Mutating a minibinder against a Marinomonas response regulator domain

The target was a response regulatory domain-containing protein from Marinomonas, represented by a sequence that may be a single domain of it.

Target sequence: MVLKEVDTKTDGKPVFKAKVLLAEDNLTNQIVARGLLNLYGVEVVVAENGQKAVEQAESTKFDLIFMDCQMPIMDGYEATRKIRQFTESQTAQDVPIVALSANEMTGDEDECFSAGMNDHIAKPVSQDKLTAILTKWLTSPVCL

Its site included a helical stretch bearing the nonpolar L27, I31, V32, L36 and L39 alongside T28, R34 and Y40. The rest came from the loop residues D11, K13 and N26 and from a segment running from P124 to K129, where a loop entered a helix. The binder had 64 residues and faced the site with its second and third helices.

Starting binder: SNYYWEKIAKMGGPQARRAREELERLYEYYERLMEEASEGRRKELEEWFERAPVELVETIAKQQ

Structure prediction before any mutation:
Amino acid sequence: MVLKEVDTKTDGKPVFKAKVLLAEDNLTNQIVARGLLNLYGVEVVVAENGQKAVEQAESTKFDLIFMDCQMPIMDGYEATRKIRQFTESQTAQDVPIVALSANEMTGDEDECFSAGMNDHIAKPVSQDKLTAILTKWLTSPVCL
Amino acid sequence: SNYYWEKIAKMGGPQARRAREELERLYEYYERLMEEASEGRRKELEEWFERAPVELVETIAKQQ
């Protein structure tokens, strides 16, 4: 385990060398979240529903997953439960999974943790919310 | 600026309506990000947003 290194630049932000899965069905939300994550150097793969998210996590190693709770075909709760049952996958069974939830739904937080998610952020995402999550769950950023 | 509006104008009705609706959501999202951002982060958001509307419209155009 590599200890996290805090980037304290006054006018910059940390850069993370990580591959992240973004499970999100709405195109605008995909573009925004990916764009913001790309500003931190994060490589992003988008899955448009929970089934695709499970498939991607099986075949590709991700360091962190952002999982929208509400998606068509398979929602984020079921996708998370499937990922937590992995035995022979590229993504670790205990990968950090961060729920993307509606702002006013406190009951969703309990369901997210019960499904096996590690953390949550309320939509809409912002740079400050993403910085906090990336710092908490990823290894130390590489300062250049 | 005029490029993606001209592209929307050439789409079929349902596809064009979707593109306009998603662009409106993108601009609303951008406004809120700008309101929450520190001064230094605003410049990064502005630079990112120069490409984001084009990406959105081109993606919708490809989905037919």

All structures were generated by computer, and the effects on binding were predicted from those models, not measured. Each round mutated the parent sequence, meaning the best design up to that point.

The first round changed L to I at position 56, in the binder's third helix, where leucine packed against the target's T28 and I31. The variant was predicted to form a much weaker interaction than the parent sequence. Isoleucine kept those contacts and added the target's L27, so contacts alone did not explain the loss. Its branch close to the backbone may have suited this helical position poorly.

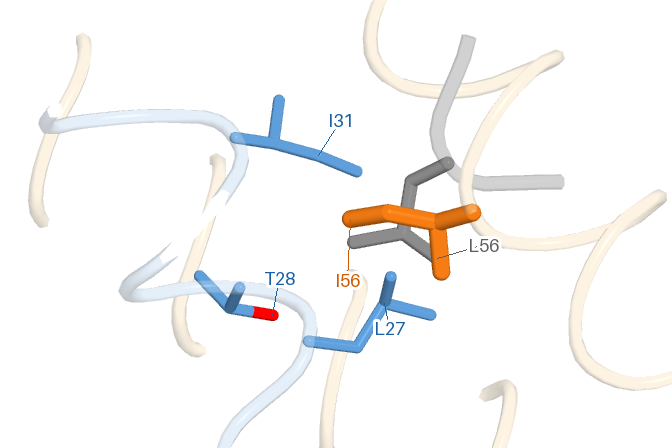
L to I at position 56 with target L27, T28 and I31; close-ups show the old side chain in gray, the new one in orange and target residues in blue. Dashes in these pictures mark polar contacts in a single prediction; the discussion ignores those that don't recur across predictions.

The second round combined E to Y at position 22 with E to K at position 55. Binder E22, in the second helix, hydrogen-bonded to the target's T28, while E55, in the third, packed on I31 and formed a salt bridge with R34. The variant's computed affinity was far lower, and no reliable bound arrangement emerged. Lysine would have set a positive charge near R34, a plausible penalty, although either mutation could have been responsible.

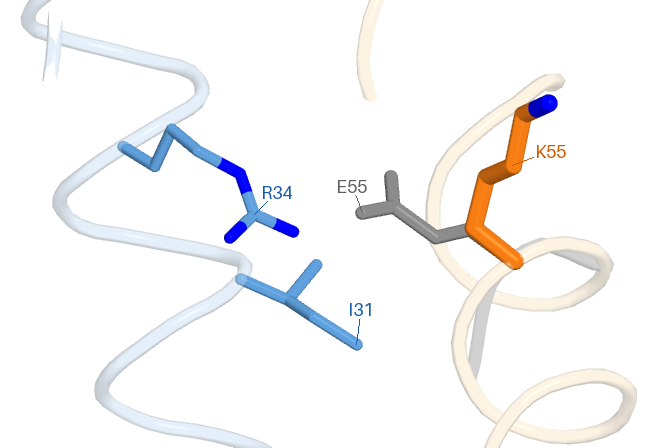
E to K at position 55, laid onto the earlier design's pose, with target I31 and R34.

Next came R to Q at position 25, in the second helix, and G to E at position 40, in the third. The arginine only grazed the target's T28, and the glycine had no lasting contact. The modelled complex appeared about as stable as that of the parent sequence, which was retained. Q25 packed on T28, but E40 lay near the target's like-charged D11, and binder R32 and L56 each gave up a contact. Small gains and losses may have cancelled.

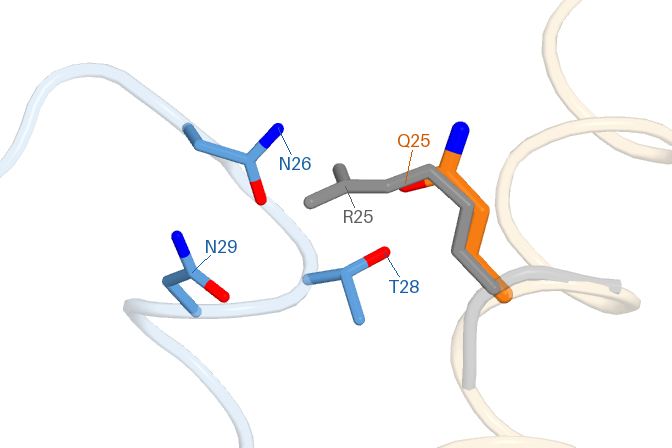
R to Q at position 25 with target N26, T28 and N29.

The fourth round paired R to P at position 25, at the fringe of the target's T28, with L to V at position 56, which lay on T28 and I31. Introducing them sharply lowered the predicted affinity, and the binder could not be placed with confidence. Both were suspect: proline disrupts helical hydrogen bonding, and valine, like isoleucine, branches next to the backbone.

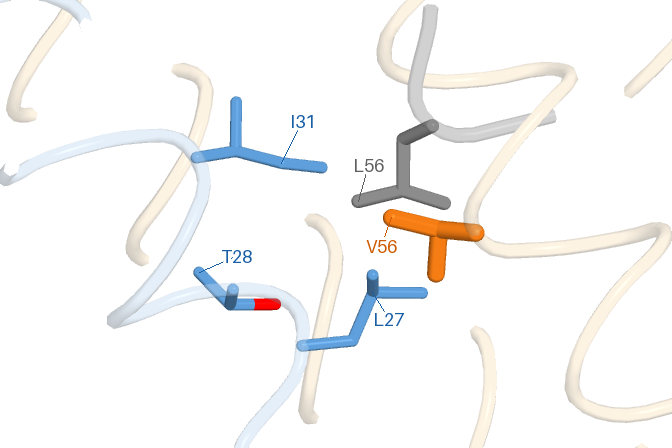
L to V at position 56 with target L27, T28 and I31.

The fifth round made E to Y at position 22 and R to I at position 32, both in the second helix. The old residues respectively hydrogen-bonded to the target's T28 and packed on P124. This variant was expected to bind far more loosely. Y22 retained only the backbone hydrogen bond to T28, and I32 found no steady partner. Binder Y29 exchanged its hydrogen bond to the target's V125 for one to N29, and polar links to Q127 and D128 vanished. The pair seemed to have unsettled both ends of the interface.

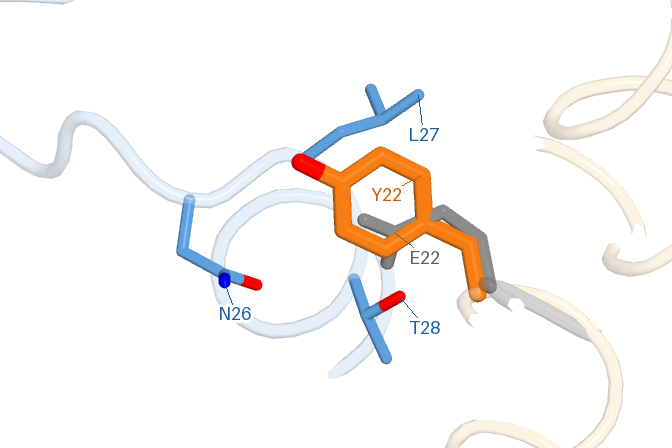
E to Y at position 22 with target N26, L27 and T28.

The binder was then altered by Y to R at position 29, in the second helix. The tyrosine packed on the target's V32 and P124 and hydrogen-bonded to the backbone of V125. The predicted grip stayed about the same, and the parent sequence stood. Arginine reproduced these contacts, though a few shifted elsewhere. Its long stem and hydrogen-donating tip apparently stood in for the ring and hydroxyl.

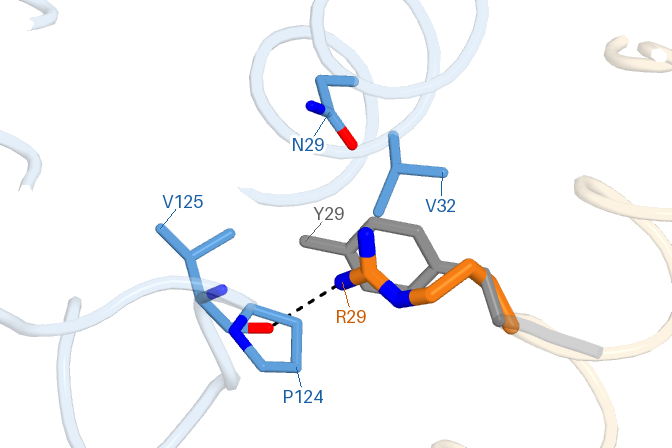
Y to R at position 29 with target N29, V32, P124 and V125.

The seventh round joined R to K at position 25, which brushed the target's T28, with L to F at position 33, where leucine in the second helix packed on L36 and S126. The computed interaction roughly matched that of the parent sequence, and neither mutation was kept. K25 packed on T28, and F33 on the target's V32 and L36. This nonpolar packing may have offset the loss of polar links to V125, Q127 and D128.

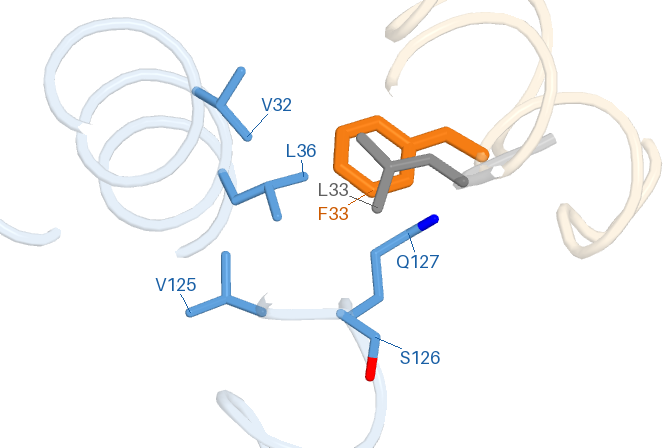
L to F at position 33 with target V32, L36, V125, S126 and Q127.

The eighth round made E to L at position 22, the hydrogen-bonding partner of the target's T28, and E to D at position 44. Binder E44, in the third helix, packed and formed a salt bridge with the target's K13 and hydrogen-bonded to Q127. Predicted affinity was much lower. D44 kept the salt bridge and touched L39 but no longer reached Q127, while L22 held only the backbone bond to T28. Lost side-chain hydrogen bonds were a likely cause, though E22 had never been changed alone.

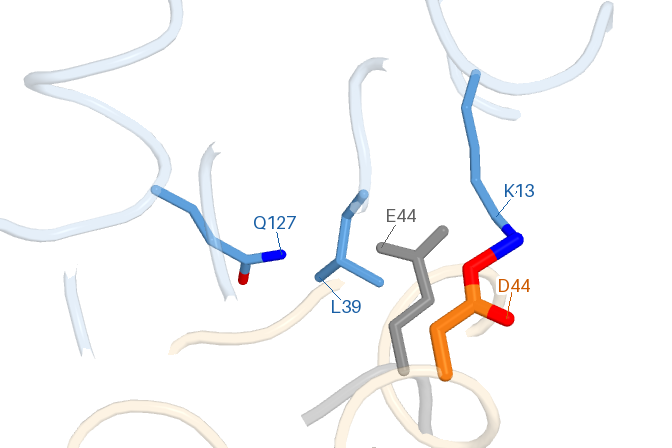
E to D at position 44 with target K13, L39 and Q127.

The ninth round changed Y to F at position 29, removing the hydroxyl from a residue that packed on the target's V32 and P124 and bonded to the V125 backbone. The modelled complex appeared less stable than that of the parent sequence. Phenylalanine kept the packing and added T28, but the V125 bond was gone, as were some of the binder's contacts with S126 and Q127. Since arginine had been tolerated, a hydrogen-bond donor seemed to matter more here than a ring.

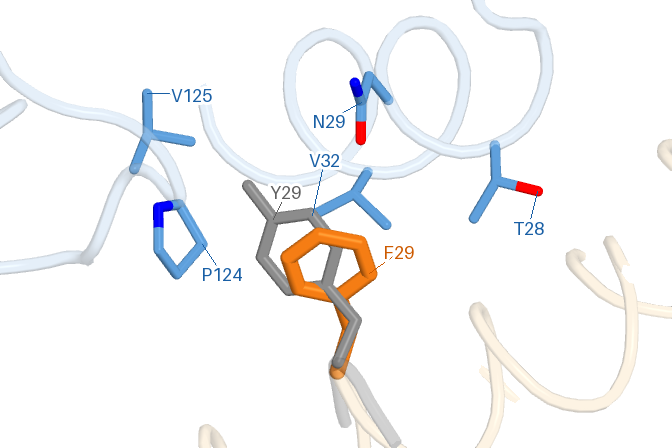
Y to F at position 29 with target T28, N29, V32, P124 and V125.

The tenth round tested E to Y at position 55, where glutamate lay on the target's I31 and paired with R34. The mutation greatly reduced the computed affinity. Tyrosine still packed on I31 but could not form the salt bridge, and more distant links to Q127 and D128 also lapsed. Packing was apparently no substitute for a negative charge beside R34.

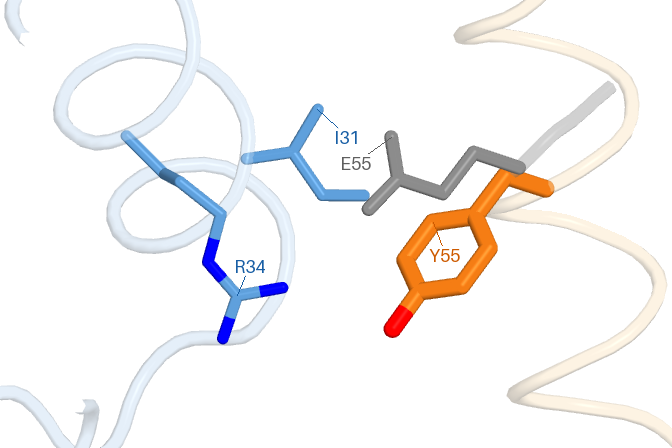
E to Y at position 55 with target I31 and R34.

The same glutamate, with its contacts to the target's I31 and R34, was then mutated by E to L at position 55. The variant was predicted to bind much more loosely, and no dependable complex was obtained. Leucine could in principle have suited I31, but like lysine and tyrosine it offered R34 no opposite charge, which again implicated the salt bridge.

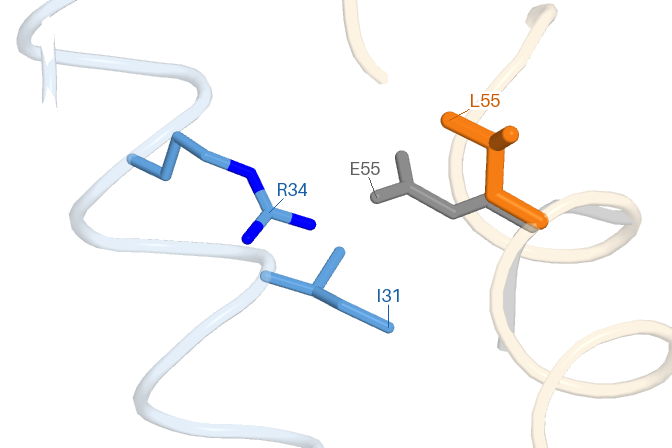
E to L at position 55, laid onto the earlier design's pose, with target I31 and R34.

The twelfth round made R to Y at position 32, where arginine packed on the target's P124. The predicted grip tightened, and the variant became the parent sequence. Tyrosine packed on both P124 and S126. Aromatic rings often sit well against proline, and this broad side chain probably covered the loop better than a flexible arginine or the short isoleucine tried earlier.

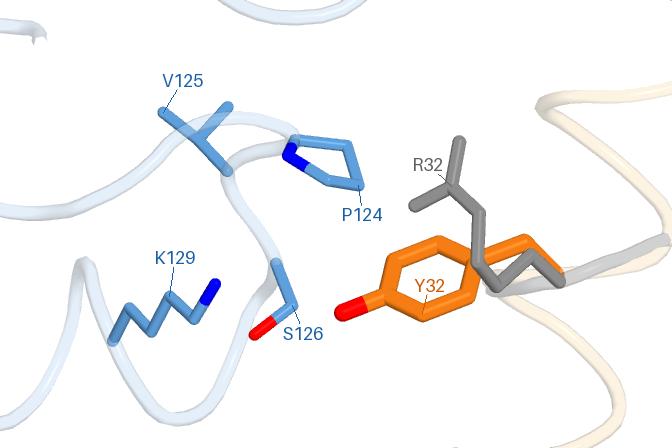
R to Y at position 32 with target P124, V125, S126 and K129.

The thirteenth round combined E to R at position 36, in the second helix, with R to W at position 41, in the third. The glutamate lightly touched the target's D128, and in this parent sequence the arginine packed on Q127. The modelled interaction was stronger, and both mutations were carried forward. R36 formed a salt bridge with D128, while W41 spread across the target's K13, L39, Y40 and Q127. Binder L33 gained a backbone hydrogen bond to Q127, and L45 lost its packing there. Charge pairing and broader packing were both plausible contributors, but their shares were not separated.

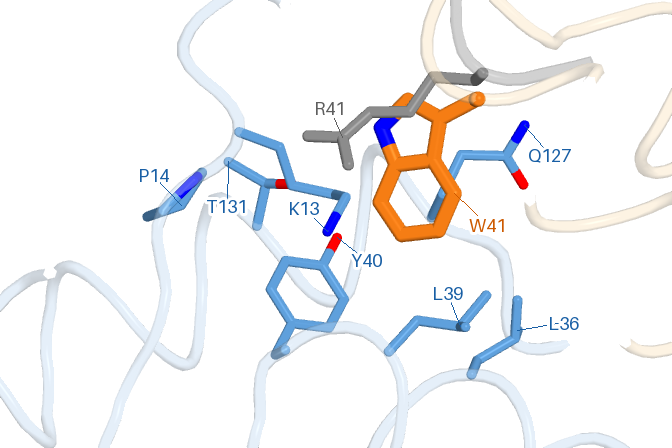
R to W at position 41 with target K13, P14, L36, L39, Y40, Q127 and T131.

The fourteenth round made R to Q at position 25 alone, replacing the arginine that skimmed the target's T28. Computed affinity was about the same, and the parent sequence remained. Glutamine packed on T28, but this peripheral contact seemed to add little.

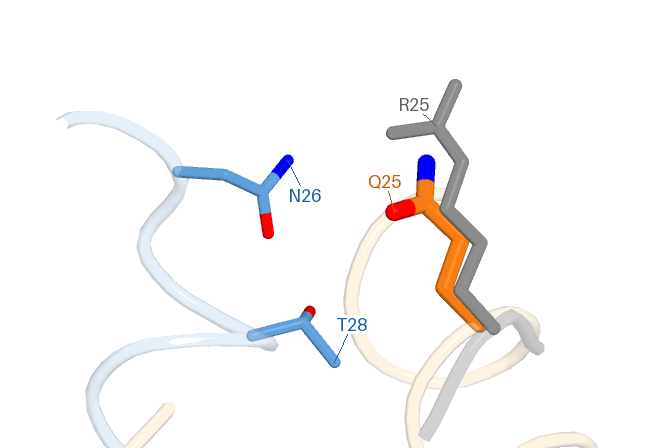
R to Q at position 25 with target N26 and T28.

The fifteenth round coupled R to Q at position 25, again at the edge of the target's T28, with K to Q at position 10, where the lysine in the first helix had no regular target contact. The modelled complex appeared about as stable as before, and the pair was not adopted. Q25 packed on T28 and Q10 stayed out of the interface, consistent with both substitutions being nearly neutral.

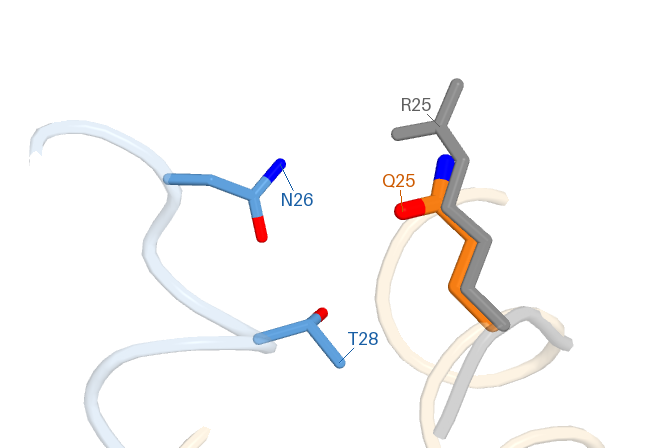
R to Q at position 25 with target N26 and T28.

The sixteenth round changed L to M at position 45, in the third helix, where leucine made slight contact with the target's L36, L39 and Q127. This lowered the predicted affinity. Methionine grazed only L36 and L39, while binder L33 lost its bond to Q127 and W48 its packing on I31. Leucine may have served to hold these neighbours in place.

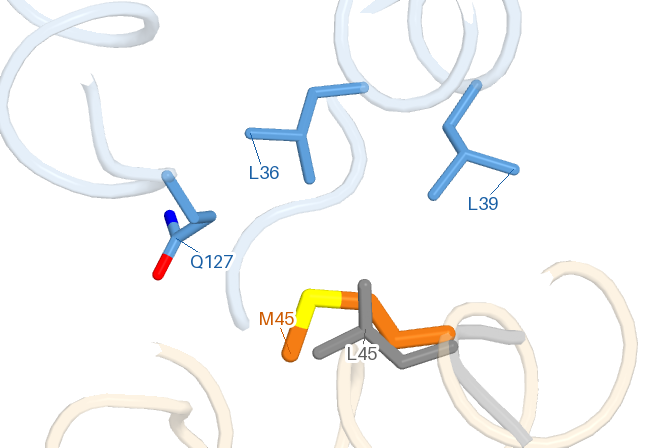
L to M at position 45 with target L36, L39 and Q127.

The best design overall came from the thirteenth round. It carried R to Y at position 32, E to R at position 36 and R to W at position 41, and was predicted to bind better than the starting binder, with a confidently modelled interface.

Final binder: SNYYWEKIAKMGGPQARRAREELERLYEYYEYLMERASEGWRKELEEWFERAPVELVETIAKQQ

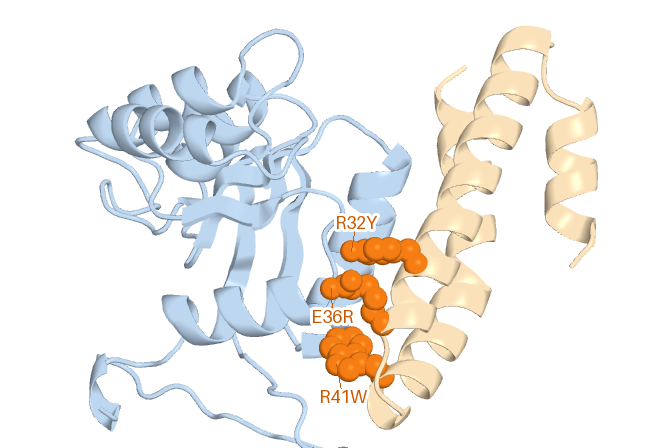
The whole final complex, with the target in pale blue, the binder in pale orange and the side chains that differ from the start as orange spheres.

For this target, the predictions favored a nonpolar centre bordered by matched polar groups. Binder L26, L33, W48, L56, T59 and I60 covered the target's helical face from L27 to L36. Position 55 called for glutamate opposite the target's R34, and position 29 for a long hydrogen-bond donor, tyrosine or arginine, reaching the V125 backbone. Tyrosine was preferred at position 32, against P124 and S126. Arginine at 36, facing D128, and tryptophan at 41, by L39 and Y40, were favored as a pair. Glutamates at 22 and 44, facing the target's T28 and K13, seemed worth keeping, although neither was tested alone.

The predictions argued against removing the negative charge at binder position 55, losing the donor at 29, or replacing leucine with isoleucine at 56 or methionine at 45. Proline at 25 and valine at 56 were disfavored in combination. Position 25 otherwise accepted glutamine or lysine, and an added contact there brought no clear predicted gain.